Scientist: The target is a DUF3232 domain-containing protein from Acetoanaerobium, with this sequence: MKKENWATDFLTNLAKIYADDVDVLEIIEDTIDSYGNYVTYVYKMESLRSILKIKLEAEEYKDTVEEMDKTRTKIHNSAIASTKIINRMCESSEIPLFFQGNIEDRVEVAEFIRDIVVNVFQNRRI

Our starting minibinder is: MSEIRRLFFRLLVLFLDFLILLYRIIDLLEKALRFIMEGGGDEEREEIIREVDDILRQARRFQREFEEFAERFRRYERRRKRR

Colleague: Every structure and outcome here is a computed prediction, with no lab measurement behind it.

Scientist: In the binder's first helix, Tyr23 touches target Ile75, Arg106 and Val107, and Leu33 touches Tyr61. Do Y23F and L33M cost us any predicted binding?

Colleague: No, they gain binding in the model, and this mutant becomes the reference. Phe23 reaches target Ala79, Phe99, Gly101 and Ala110, while Met33 meets Val65, Met68 and Asp69. Shedding the hydroxyl may suit that largely nonpolar pocket, though either mutation could be responsible.

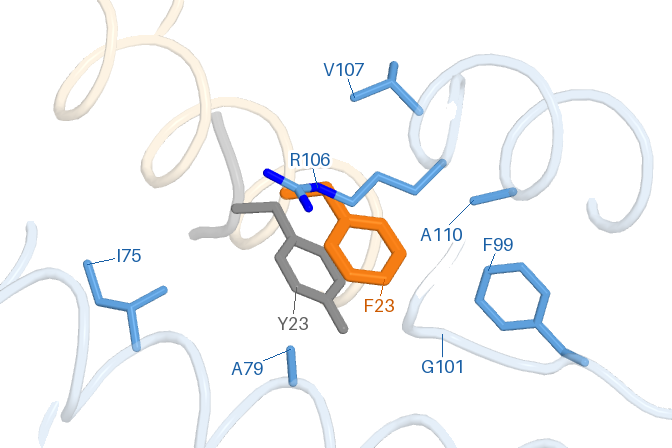
Y23F, old side chain gray and new orange, with target residues including Phe99 and Arg106 in blue. These views use one predicted model apiece and draw its polar contacts as dashes; some don't hold up in repeat predictions, and the text doesn't count them.

Scientist: First-helix Ile36 contacts target Tyr61, Val65 and Met68; second-helix Phe73 contacts Phe10, Leu14 and Ile17. Do I36F and F73V tighten or loosen the modelled complex?

Colleague: They tighten it, so both carry forward. Phe36 adds target Leu48, Ile51 and Leu52, while Val73 keeps only Phe10. Fuller hydrophobic packing at 36 may outweigh that loss.

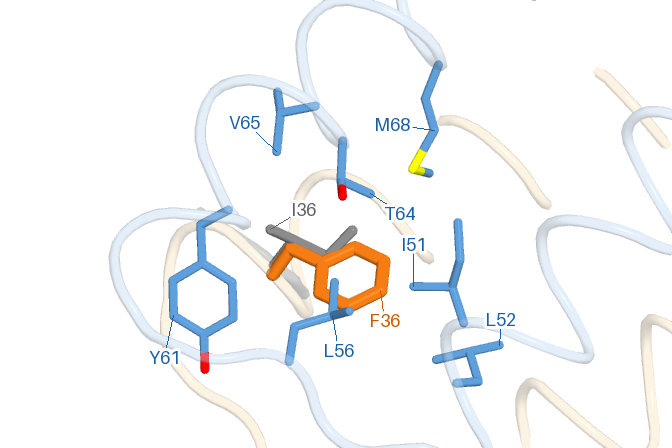
I36F with target Ile51, Leu52, Tyr61 and Met68.

Scientist: First-helix Arg10 has no lasting target contact, and second-helix Phe62 rests against target Tyr35 and Tyr38. Do R10E and F62L hurt predicted binding?

Colleague: Yes, they hurt it, and the reference stands. Neither new residue holds onto the target. Losing the aromatic packing is a plausible cause, but the charge reversal could also matter.

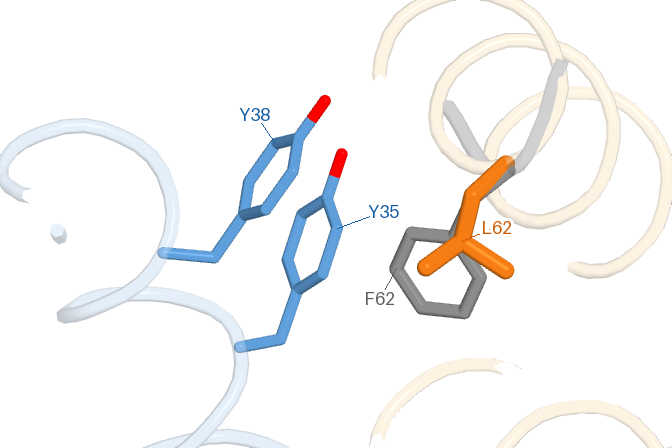
F62L with target Tyr35 and Tyr38.

Scientist: In the second helix, Asp42 and Asp53 form salt bridges with target Lys55 and Arg49, respectively. Is complex formation favoured or disfavoured by D42W with D53Y?

Colleague: Strongly disfavoured, by prediction. Trp42 finds no stable partner, and Tyr53 hydrogen-bonds to Arg49. Neutral rings probably compensate poorly for the lost charge pairs.

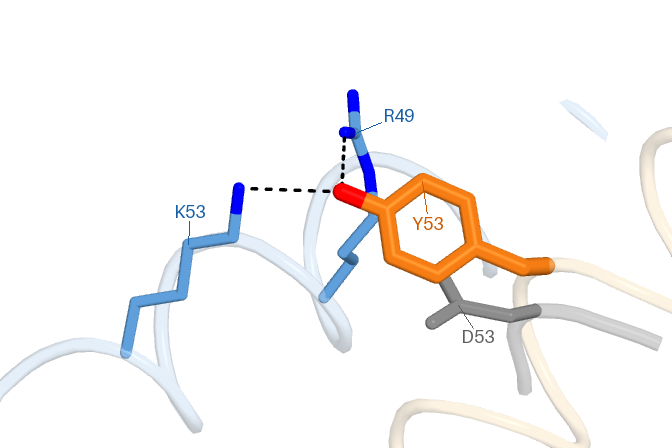
D53Y with target Arg49 and Lys53.

Scientist: On the first helix, Leu19 touches target Ala79, Ser82, Ile86 and Phe99; Ile20 touches Ala110, Glu111 and Arg114. How do L19M and I20W alter recognition?

Colleague: Predicted recognition worsens sharply. Met19 trades Ile86 and Phe99 for Ile113, and Trp20 leaves Ala110 and Glu111 for Val117. Nearby binder Leu12 loses contacts too, suggesting that the new shapes unsettle the helix.

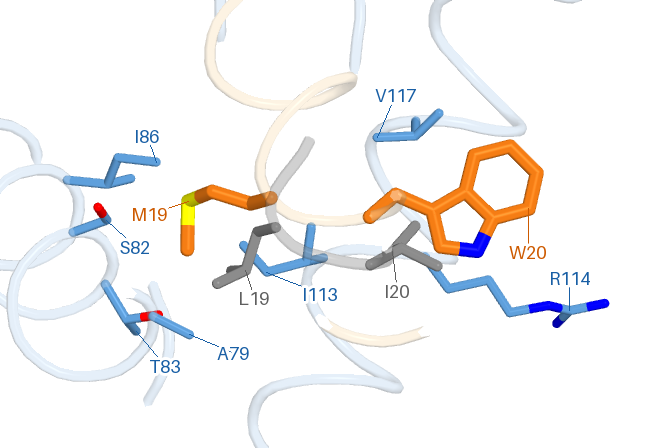
L19M and I20W with target Ala79, Ile86 and Arg114.

Scientist: In that helix, Leu16 lies against target Ile86, Ile113, Arg114 and Val117, and Arg24 against Val107. Is there a cost to L16M with R24W?

Colleague: Yes, much of the predicted binding is lost. Met16 retains only Ile86, and Trp24 has no persistent contact. Branched leucine may fill this hollow better, though the pair's effects can't be separated.

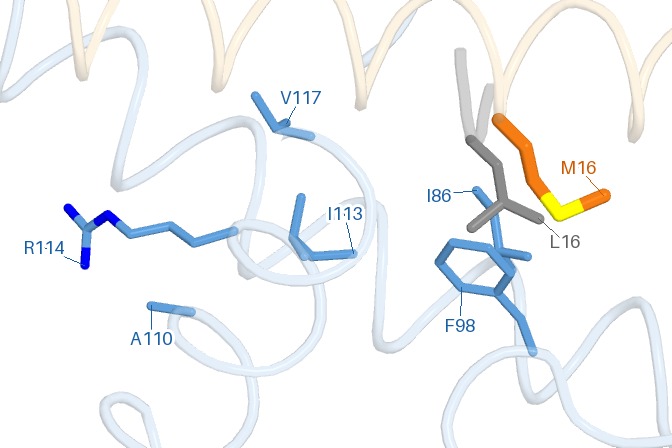
L16M with target Ile86, Ile113 and Val117.

Scientist: Second-helix Arg45 touches target Leu52 and Lys55 and hydrogen-bonds to Leu52's backbone; Glu77 grazes Asn13. Do R45D and E77R tighten or loosen the modelled complex?

Colleague: They loosen it greatly. Yet Asp45 pairs with Lys55, and Arg77 hydrogen-bonds to Asn13 and touches Ile17. Losing the hold on Leu52 may matter, but the contacts don't explain so large a drop.

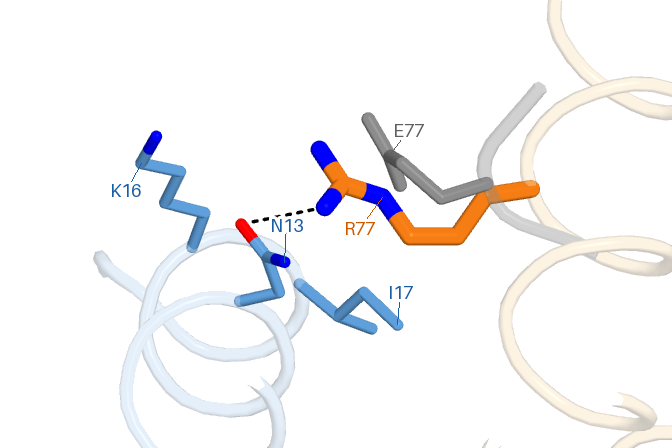
E77R with target Asn13, Lys16 and Ile17.

Scientist: Binder Phe36 sits among target Leu48, Ile51, Leu52, Tyr61, Val65 and Met68. Does reverting it alone, F36I, hurt binding?

Colleague: Yes, badly, in the prediction. Ile36 reaches only Tyr61 and Val65. This isolates the ring's value, which likely comes from spanning two target helices.

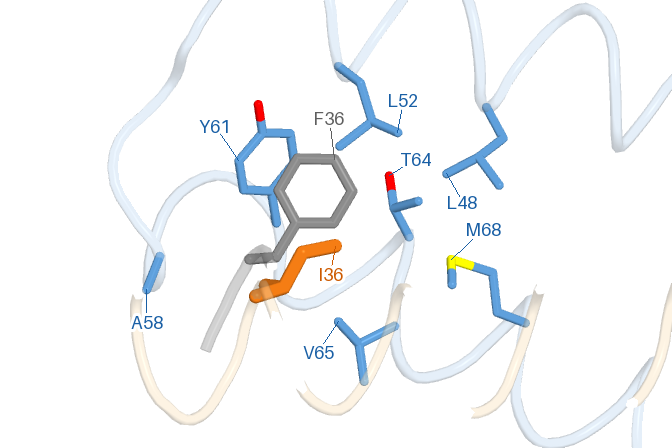
F36I with target Leu48, Leu52, Tyr61 and Val65.

Scientist: Along the first helix, Arg6 touches target Phe121; Leu12 touches Ile86, Met89, Cys90 and Val117; and Phe23 occupies the Phe99 pocket. Do R6Y, L12F and F23D favour or disfavour the complex?

Colleague: The model disfavours it heavily. Tyr6 only brushes the target, Phe12 shifts toward Ile27 and Ile85, and Asp23 keeps just Arg106, as a salt bridge. Vacating the pocket seems costly, although all three mutations could contribute.

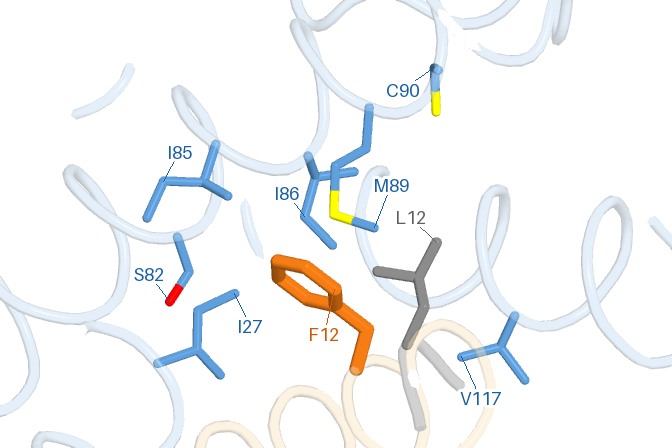
L12F with target Ile27, Ile86 and Met89.

Scientist: Early in the first helix, Ile4 contacts target Ile17 and Tyr18, with a backbone hydrogen bond to Tyr18. How does I4K alter recognition?

Colleague: Predicted recognition improves, making this the reference. Lys4 keeps those contacts, presumably through its hydrocarbon stem, and binder Met1 now meets target Phe121 and Arg124. The local contacts don't explain the gain.

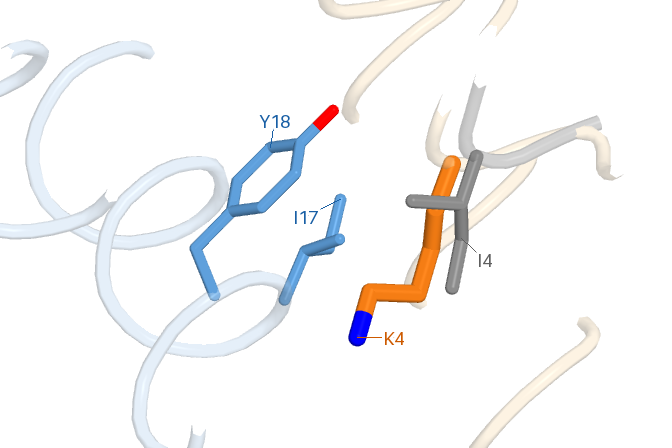
I4K with target Ile17 and Tyr18.

Scientist: First-helix Ile25 touches target Met45 and Ile75. On the second helix, Val52 touches Met45, Leu48 and Arg49, and Ala70 touches Phe10. Do I25M, V52I and A70K cost us binding?

Colleague: No, predicted binding rises, and all three join the reference. Met25 adds target Tyr41 and Val42, while Ile52 and Lys70 keep the same partners. Binder Lys4 also pairs with target Asp20. Methionine's reach may help, but no mutation is isolated.

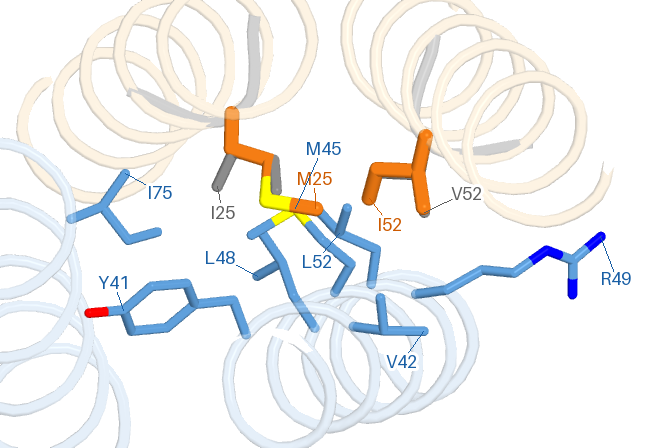
V52I and I25M with target Tyr41, Met45 and Arg49.

Scientist: Binder Phe23 contacts target Ala79, Phe99, Gly101, Arg106 and Ala110. Does F23W tighten or loosen the modelled complex?

Colleague: It loosens it. Trp23 gains Val107 but loses Phe99 and Gly101, and binder Glu30 loses its salt bridge to Arg106. Tyrosine and aspartate also miss Phe99, so phenylalanine seems the best fit of those tried.

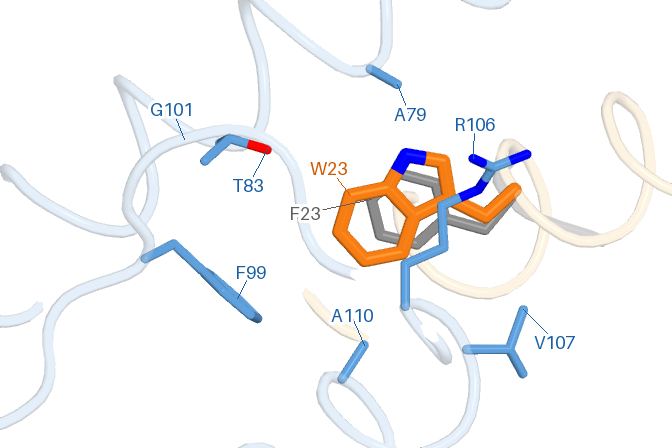
F23W with target Ala79, Phe99 and Val107.

Scientist: In the first helix, Phe8 meets target Tyr18, Val24, Ile27, Ile28 and Met89; Leu21 skims Tyr38; and Met37 touches Val65. Do F8W, L21Y and M37G hurt binding?

Colleague: Yes, predicted binding weakens. Trp8 keeps its neighbours and hydrogen-bonds to Ser93, Tyr21 settles against Tyr38, and Gly37 lets go of Val65. Glycine may destabilise the helix, but the contacts leave the cause unclear.

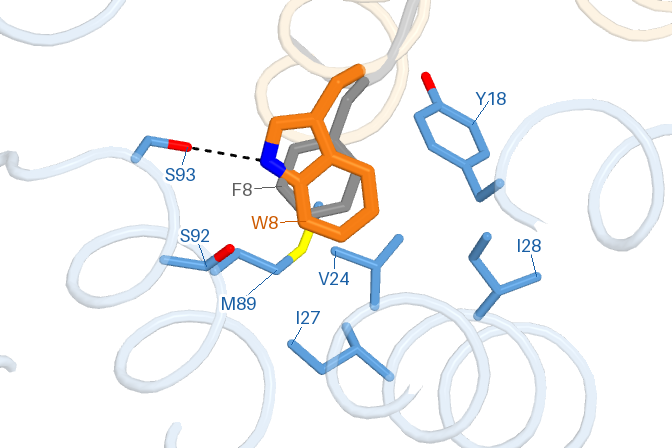
F8W with target Tyr18, Met89 and Ser93.

Scientist: Binder Phe8 also has a backbone hydrogen bond with target Tyr18, while first-helix Glu30 touches Arg72 and pairs with Arg106. Is the complex favoured or disfavoured by F8M with E30R?

Colleague: Markedly disfavoured in the model. Met8 keeps only Val24 and Met89. Arg30 pairs with target Asp69 but sits near Arg72. Both thinner packing and charge repulsion may contribute.

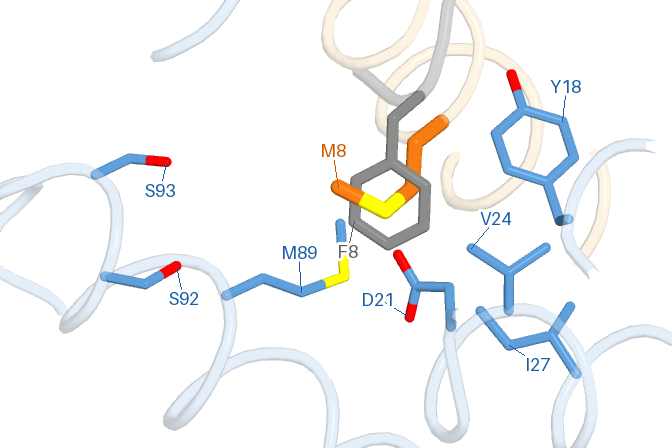
F8M with target Tyr18, Val24 and Met89.

Scientist: Binder Phe9, in the first helix, touches target Ser93, Ile95, Val117, Val120 and Phe121. Leu19 touches Ala79, Ile86 and Phe99, and Arg45 holds Leu52. How do F9W, L19S and R45Q alter recognition?

Colleague: Predicted recognition worsens. Trp9 swaps Ser93 for Arg124, and Gln45 preserves the hold on Leu52. Ser19 hydrogen-bonds to Ser82 but abandons leucine's hydrophobic contacts, making it the likeliest cause.

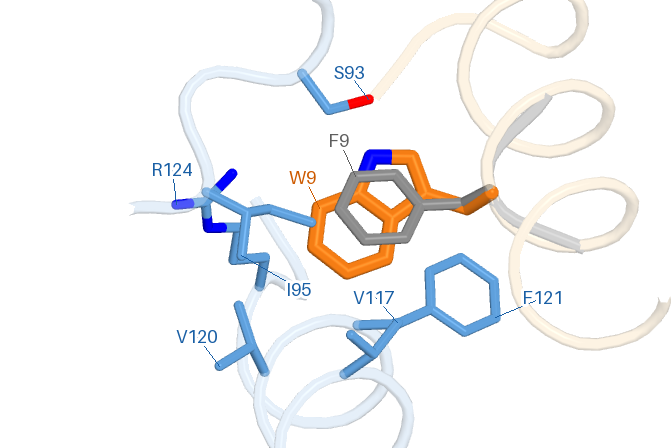
F9W with target Ile95, Phe121 and Arg124.

Scientist: Binder Ile20 contacts target Ala110, Glu111 and Arg114. Second-helix Ile52 contacts Met45, Leu48 and Arg49, and Leu56 contacts Glu46. Do I20L, I52R and L56M cost us anything?

Colleague: Yes, predicted binding collapses, and the binder's placement is too uncertain to read contacts. Arginine beside greasy residues and target Arg49 could be disruptive, but that is conjecture.

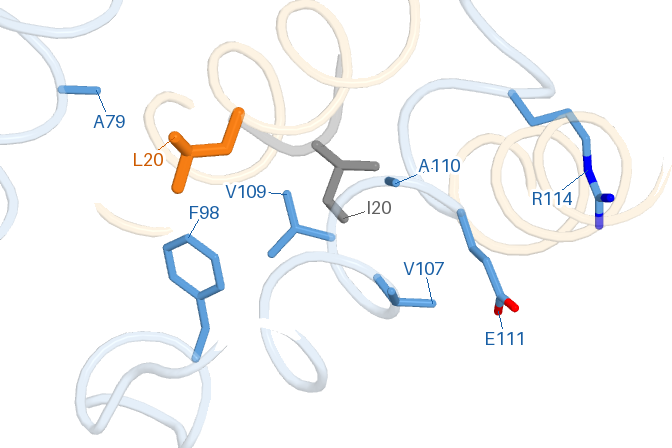
I20L with target Ala110, Glu111 and Arg114.

Scientist: Binder Phe36 now touches target Leu52, Tyr61, Thr64 and Met68, and second-helix Ile48 touches Leu52. Do F36E and I48L tighten or loosen the modelled complex?

Colleague: They loosen it. Leu48 still meets Leu52, but Glu36 retains only Tyr61. Like isoleucine, glutamate apparently cannot cover the patch as the ring does.

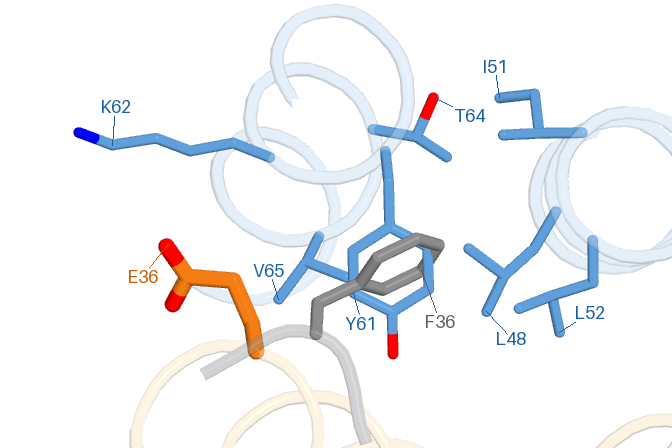
F36E with target Leu52, Tyr61 and Thr64.

Scientist: Which design comes out best overall?

Colleague: The reference carrying I4K, Y23F, I25M, L33M, I36F, V52I, A70K and F73V. Its predicted binding is far better than the start's, with a confidently modelled interface: MSEKRRLFFRLLVLFLDFLILLFRMIDLLEKAMRFFMEGGGDEEREEIIREIDDILRQARRFQREFEEFKERVRRYERRRKRR

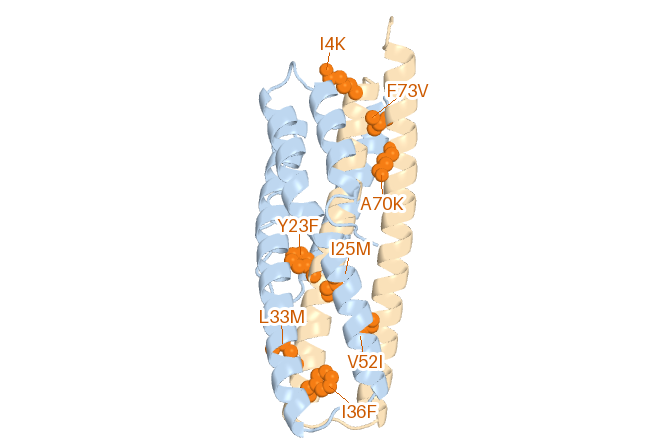
The final complex, target pale blue and binder pale orange, with side chains changed from the start as orange spheres.

Scientist: So what does this target want from a binder?

Colleague: The predictions favour a long hydrophobic face on the binder's first helix, supported by the second. The clearest preferences are for Phe36 between target Leu52 and Tyr61, Phe23 beside target Phe99, and lysine over isoleucine at binder position 4.

Grouped mutations give weaker evidence for keeping binder Phe8, Phe9 and Phe62 as rings, Leu12, Leu16, Leu19 and Ile20 as branched aliphatics, and Met25, Met33 and Ile52 as nonpolar packing. They also favour acids at binder positions 30, 42 and 53, facing target Arg106, Lys55 and Arg49.

Avoid shrinking position 36, enlarging position 23, or putting polar side chains into hydrophobic pockets. Every mutant introducing tryptophan fares worse in the model, and a new salt bridge or hydrogen bond generally fails to make up for lost packing.